# A nanobody against a Pantoea antitoxin

The surface this nanobody covers on its target, an antitoxin from Pantoea, consists mostly of helices and the loops beside them. It is largely polar, with serines, threonines and amides among charged side chains. All structures and binding outcomes here come from computation, and none has been measured.

Target sequence: MRYPVDVIPSSCGFIIFCRDIPEAQGHGETSECALQNCRETLIAVLDDRFTAREAIPLPGEVDGHFIDVPLSIAAKVLLLNEVVEQGVSNSELAKRIGLPRQEITRILNLNHTTKIDTIQKAMSALGKTLMLRVC

Starting nanobody sequence: QVQLVESGGGLVQSGDSLRLSCTASGRSFIINEMGWYRQAPGKRRELVADIIRRGSANYADSVKGRFTISRDNTKDTVYLQMNSLKPEDTAVYYCNAYVVSVNEDYWGKGTQVTVSS

A model of the two together, with the target as the first chain:
Amino acid sequence: MRYPVDVIPSSCGFIIFCRDIPEAQGHGETSECALQNCRETLIAVLDDRFTAREAIPLPGEVDGHFIDVPLSIAAKVLLLNEVVEQGVSNSELAKRIGLPRQEITRILNLNHTTKIDTIQKAMSALGKTLMLRVC
Amino acid sequence: QVQLVESGGGLVQSGDSLRLSCTASGRSFIINEMGWYRQAPGKRRELVADIIRRGSANYADSVKGRFTISRDNTKDTVYLQMNSLKPEDTAVYYCNAYVVSVNEDYWGKGTQVTVSS
Repeated sequence: MRYPVDVIPSSCGFIIFCRDIPEAQGHGETSECALQNCRETLIAVLDDRFTAREAIPLPGEVDGHFIDVPLSIAAKVLLLNEVVEQGVSNSELAKRIGLPRQEITRILNLNHTTKIDTIQKAMSALGKTLMLRVC
Repeated sequence: QVQLVESGGGLVQSGDSLRLSCTASGRSFIINEMGWYRQAPGKRRELVADIIRRGSANYADSVKGRFTISRDNTKDTVYLQMNSLKPEDTAVYYCNAYVVSVNEDYWGKGTQVTVSS
């Protein structure tokens, strides 16, 4: 999952922002520093969306610079977006899977490690199948 | 800490309606989920209905079509409209609030609903 970024020179270095999530920005004296700061801000914005149960915009086409989101985070983003789309509570999802409601909260939290099979079980409870491809 | 106060319970006859309400107070958390559970004597507490902030609701099969849950996010208040009440609806009804940011449940003290034949 790759989010395209725009790189803007400034008098004091570079400003980089995520095209699809404009609040994710980074500033730095070098483009590399600005990119790292933008990546950190992007992850913080994603954390806030998880807590708020708000959908995360999926990335558009990469035509240049980008931020690569780890697969573990990408899988949780897809799960969150499906939960939000269907309007399913943590209580209802917990019932469908046979887990405590508190465990659903952990699954939908980027600061907790979740096995991929658990994420797939949650997607299946929403009537969806998580698929992987190698390109 | 979140404190929940239920109201609106009582004794009614079969076929009657009641409206329960529950207001959350205390800490200024965003309350992601609110709901109603019930417990009849000798039975486990069961989910009756819950509702997320955006208004999507889920109901137990036994109450679908008879009960309606709603919430007012500006007052942190959840409501349960209970129509066509049956004797099997007799229970203590508990308000629940769930806060994702601290991963915690909060419970009210309960309100008795008794439905006579």

Residues are numbered sequentially along each chain, without an antibody numbering scheme. Every replacement is in the binder, and each candidate is built from and compared with the current lead, which at first is the starting design.

## The CDR3 tip

Does the Ser101Gly variant hold on to the target more tightly? Seemingly not; its predicted grip loosens sharply. Ser101 only grazes the target's Thr51, yet with glycine the complex cannot be modelled with confidence. So faint a contact does not explain the loss, though the serine may help shape the loop.

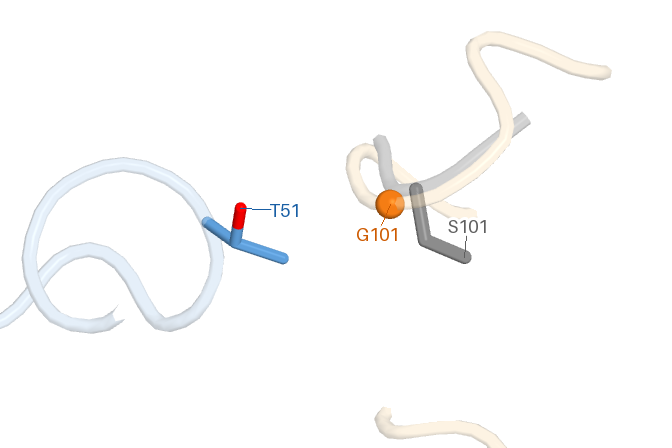
Ser101Gly near the target's Thr51, with the old side chain in gray, the new one in orange and target residues in blue. Throughout, dashed lines are the polar contacts of just the one model drawn; the discussion ignores those that don't recur across predictions.

Should Asn103Thr be avoided? Yes, predicted binding drops. Asn103 rests against the target's Gln102 and Thr105 and hydrogen-bonds to the Gln102 backbone. Threonine keeps the packing but loses the bond, probably because its hydroxyl cannot reach as far as the amide.

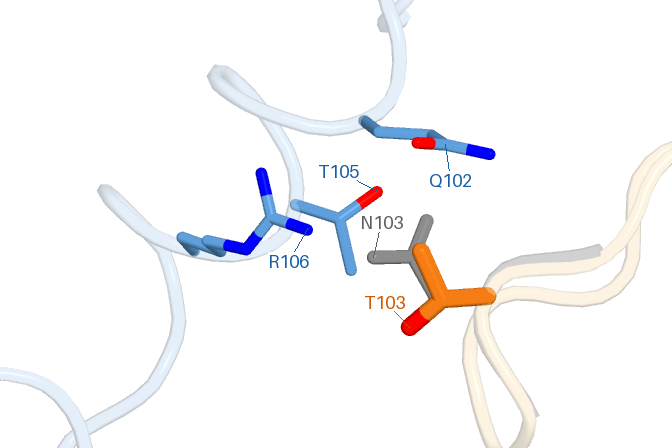
Asn103Thr beside the target's Gln102, Thr105 and Arg106.

## Around the target's Ser89 and Arg101

Does Asp50Ala confer improved recognition of the target? No, computed recognition is far worse. Asp50, in CDR2, hydrogen-bonds to the target's Ser89. Alanine's methyl group cannot accept that bond, which may be why no reliable binding arrangement emerges.

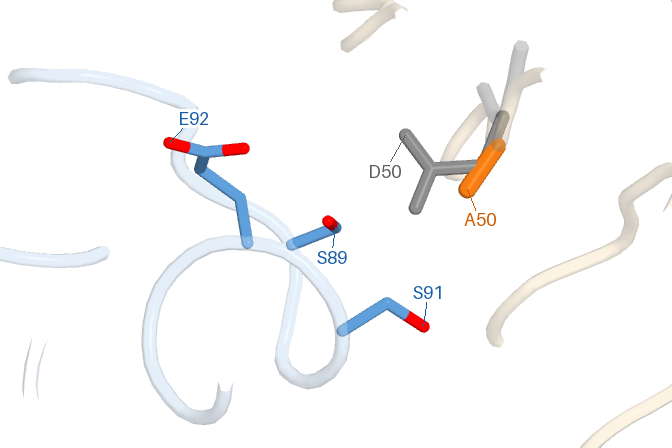
Asp50Ala with the target's Ser89, Ser91 and Glu92.

Is the Ile52Asn variant's hold any tighter? Seemingly not; it is predicted to be much looser. Ile52, also in CDR2, lies against the target's loop at Gly87 and Ser89, whereas the asparagine variant has no dependable placement. Glycine leaves the backbone exposed, and a hydrocarbon side chain probably covers it better than an amide that needs water or bonding partners.

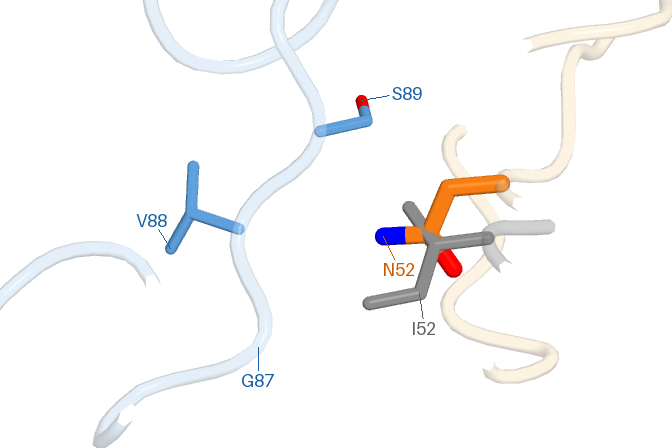
Ile52Asn next to the target's Gly87, Val88 and Ser89.

Should Tyr98Ala be avoided? Yes, modelled binding falls steeply. Tyr98, in CDR3, leans on the target's Arg101 and hydrogen-bonds to its Thr105. Alanine removes ring and hydroxyl together, leaving the complex uncertain, so this candidate alone cannot show which part matters.

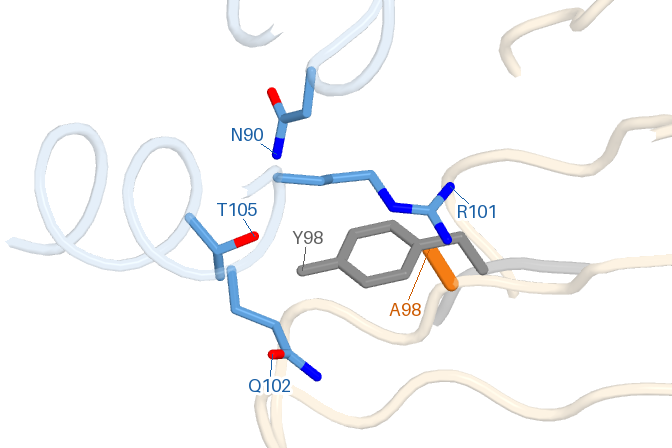
Tyr98Ala among the target's Asn90, Arg101, Gln102 and Thr105.

Does Asp50Arg improve recognition? No, predicted recognition worsens greatly, with no credible complex. The small acid that accepts a hydrogen bond from the target's Ser89 becomes a long, positive donor. Crowding or repulsion from the target's Arg101 may contribute, but the alanine result suggests that losing the acid is damaging enough.

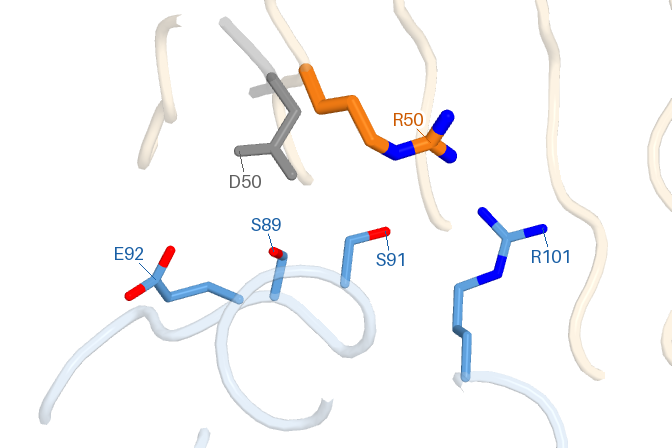
Asp50Arg with the target's Ser89, Ser91, Glu92 and Arg101.

Does the Tyr98Phe variant hold on more tightly? Seemingly yes; its predicted grip strengthens, and it becomes the current lead. The ring still lies against the target's Arg101 and now also meets its Asn90. The tyrosine's hydrogen bond to the target's Thr105 disappears, but the binder's Asn103 forms one there, while the binder's Asp105 loses its bond to Gln102. The ring thus appears to be the valuable part, plausibly because an aromatic face suits arginine's flat, charged end.

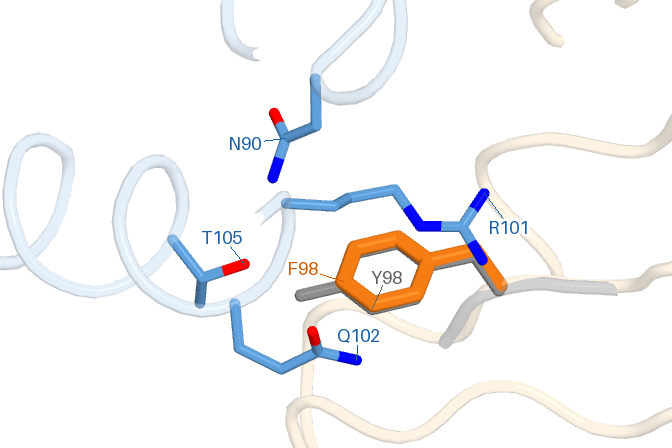
Tyr98Phe among the target's Asn90, Arg101, Gln102 and Thr105.

Should Ile52Thr be avoided? Yes, computed binding falls below that of the new lead. Threonine still touches the target's Ser89 but no longer reaches Gly87, and a regained bond from the binder's Asp105 to the target's Gln102 does not make up the difference. Threonine branches like isoleucine but is shorter and more polar, so it probably covers the loop less well.

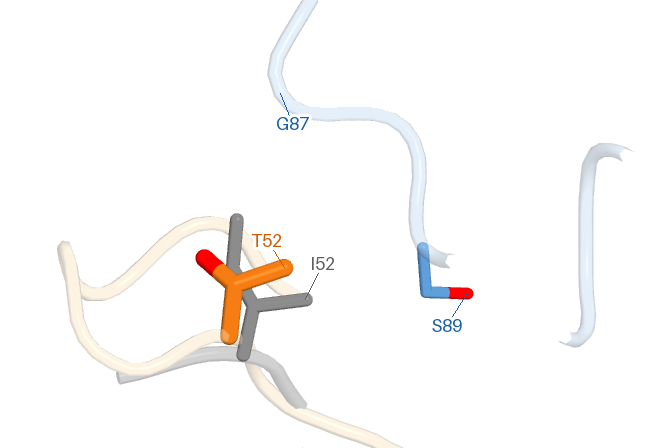
Ile52Thr beside the target's Gly87 and Ser89.

Does Ile52Lys confer better recognition? No, recognition is expected to be much poorer. Isoleucine's fit against the target's Gly87 and Ser89 gives way to an unresolved binding position. Lysine has ample length but is flexible and charged, so along with asparagine and threonine it suggests that this spot prefers compact, nonpolar bulk.

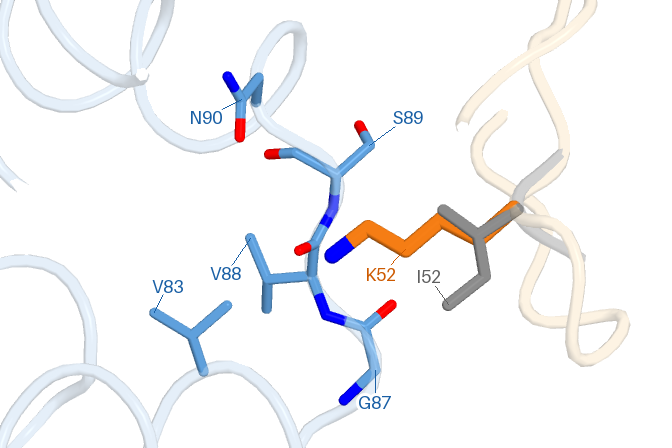
Ile52Lys, laid onto the earlier design's pose, near the target's Gly87, Val88, Ser89 and Asn90.

Does the Phe98Met variant grip the target more firmly? Seemingly not; its modelled hold weakens. Methionine keeps the contact with the target's Asn90 but no longer lies against Arg101, although the binder's framework residue Tyr37 gains a hydrogen bond to that arginine. Being hydrophobic is apparently not enough, and the flat ring seems to matter.

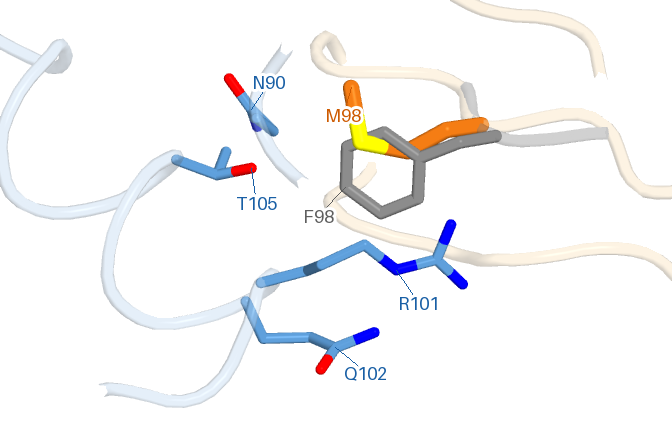
Phe98Met with the target's Asn90, Arg101, Gln102 and Thr105.

Should Phe98Lys be avoided? Yes, predicted binding drops sharply. Phenylalanine sits against the target's Asn90 and Arg101, whereas lysine yields no trustworthy complex. It lacks the ring and would put a positive charge beside the arginine, which may explain why it fares worse than methionine.

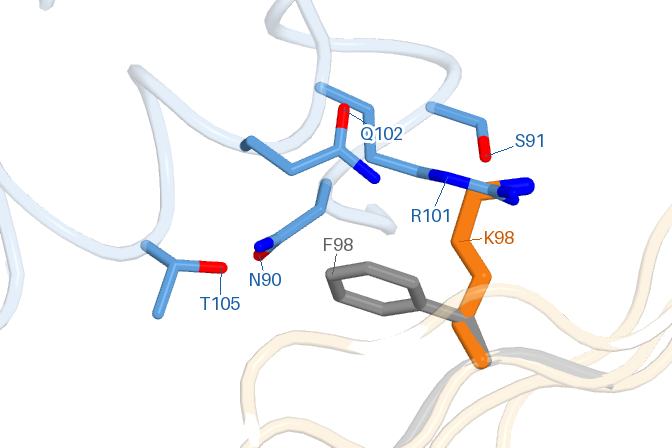
Phe98Lys, laid onto the earlier design's pose, near the target's Asn90, Ser91, Arg101 and Thr105.

## The edge near the target's Thr51

Does Ser101Thr improve recognition of the target? No, computed recognition declines steeply. Threonine brushes the target's Thr51 just as serine does, but other contacts change. The binder's Asn32 loses its hydrogen bond to the Thr51 backbone, Val100 no longer rests on Thr51, and Arg54 loses a bond to the backbone of the target's Val84. The binder's Asp105 does regain its bond to Gln102. Since glycine also fares badly, serine may support a local shape that neither a smaller nor a branched residue preserves.

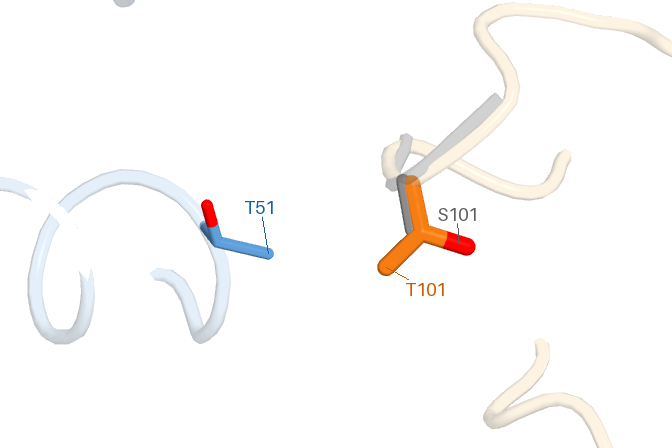
Ser101Thr near the target's Thr51.

## The polar network from the target's Ser89 to Gln102

Does the Asp50Gly variant hold on more tightly? Seemingly not; the predicted grip is far weaker, and the model settles on no convincing arrangement. Glycine has no side chain to bond with the target's Ser89. Alanine, arginine and glycine all lack aspartate's carboxylate, which points to that group as the likely requirement.

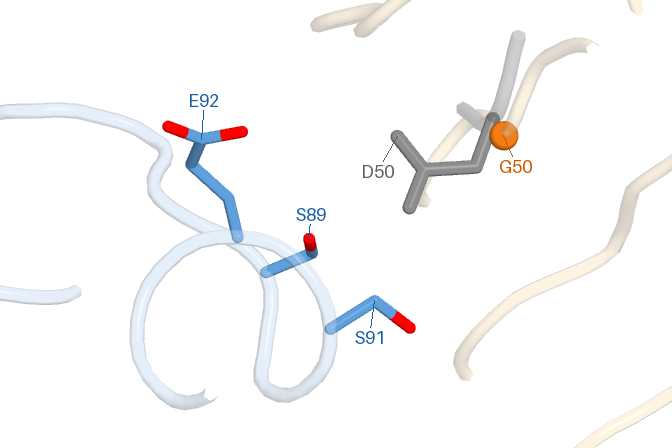
Asp50Gly with the target's Ser89, Ser91 and Glu92.

Should Asn96Ser be avoided? Yes, binding is expected to fall a long way. Asn96, at the base of CDR3, hydrogen-bonds to the target's Arg101, and with serine the docking becomes unreliable. Serine can also accept hydrogen bonds, but it is probably too short to make this one.

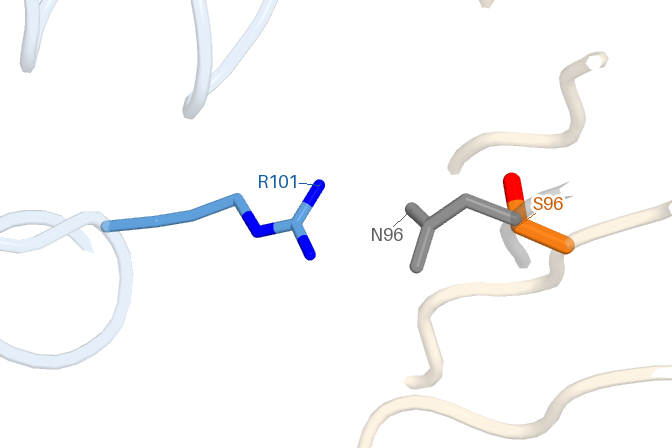
Asn96Ser beside the target's Arg101.

Does Glu33Tyr confer improved recognition? No, modelled recognition deteriorates severely. Glu33, in CDR1, nestles against the target's Ser89 and Asn90, hydrogen-bonds to Ser91 and the Asn90 backbone, and forms a salt bridge with Arg101. The tyrosine variant cannot be placed with confidence, presumably because a bulky, neutral ring cannot stand in for a carboxylate among these donors.

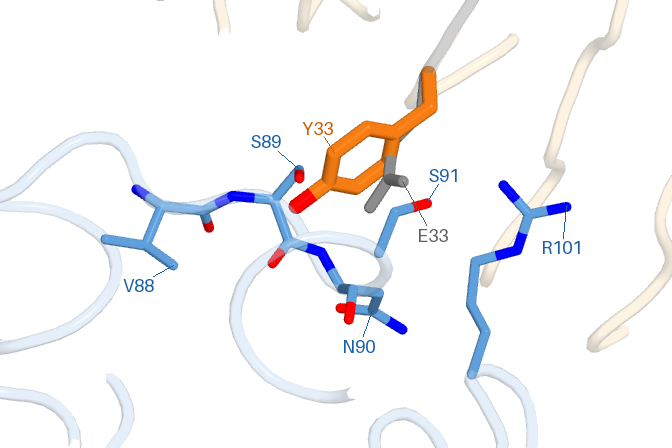
Glu33Tyr, laid onto the earlier design's pose, near the target's Ser89, Asn90, Ser91 and Arg101.

Does the Asp105Asn variant hold the target more tightly? Seemingly not; its computed grip slackens greatly, leaving no dependable complex. Asp105, in CDR3, lies against the target's Arg101 and forms a salt bridge with it. Asparagine has nearly the same shape but is neutral, so the negative charge is probably what counts.

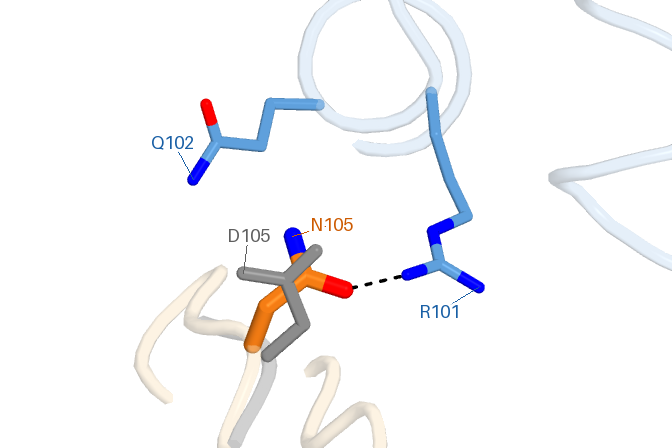
Asp105Asn with the target's Arg101 and Gln102.

## The helix face at the target's Glu92

Should Asn58Phe be avoided? No, it boosts predicted binding, and this candidate becomes the current lead. Asn58, in CDR2, touches and hydrogen-bonds to the target's Glu92. Phenylalanine gives up the bond but spreads across both Glu92 and Lys95, probably resting on their hydrocarbon stems. The binder also gains hydrogen bonds from Tyr37 to the target's Arg101 and from Asp50 to its Ser91, so some of the benefit may be indirect.

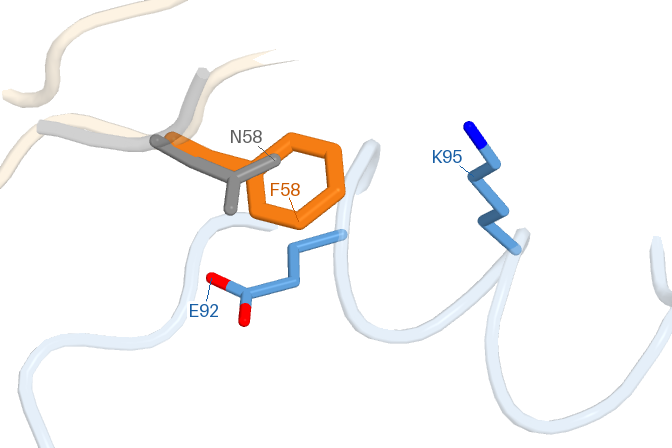
Asn58Phe beside the target's Glu92 and Lys95.

## The whole interface

The best design overall carries Tyr98Phe and Asn58Phe. It has a confidently modelled interface and is predicted to bind far better than the starting nanobody.

Final nanobody sequence: QVQLVESGGGLVQSGDSLRLSCTASGRSFIINEMGWYRQAPGKRRELVADIIRRGSAFYADSVKGRFTISRDNTKDTVYLQMNSLKPEDTAVYYCNAFVVSVNEDYWGKGTQVTVSS

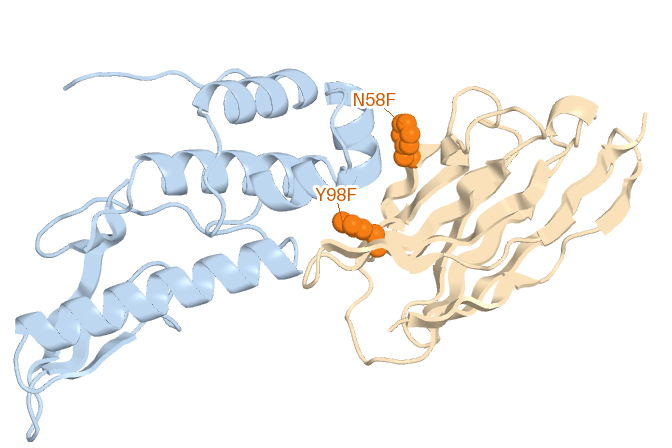
The final complex, with the target in pale blue, the binder in pale orange and the side chains changed by Tyr98Phe and Asn58Phe as orange spheres.

## What this target wants from a binder

The predictions favor a precise polar network combined with well-placed nonpolar packing. The target's Arg101 is best met by the binder's negatively charged Asp105, the amide of Asn96 and an aromatic ring at position 98, where phenylalanine does best. The target's stretch from Ser89 to Ser91 suits the binder's acids, Glu33 and Asp50.

Around these, the predictions favor the binder's hydrophobic Ile52 over the target's Gly87 and Ser89, Phe58 across Glu92 and Lys95, and the amide of Asn103 reaching the Gln102 backbone. The binder's Ser101 is best kept, although it makes little contact.

The changes to avoid, on this computed evidence, are removing the binder's acids, shortening its Asn96 or Asn103, putting polar or charged residues at position 52, and losing the ring at position 98. Not every hydrogen bond needs preserving: at positions 58 and 98, the predictions favor giving one up for a phenylalanine that packs more broadly.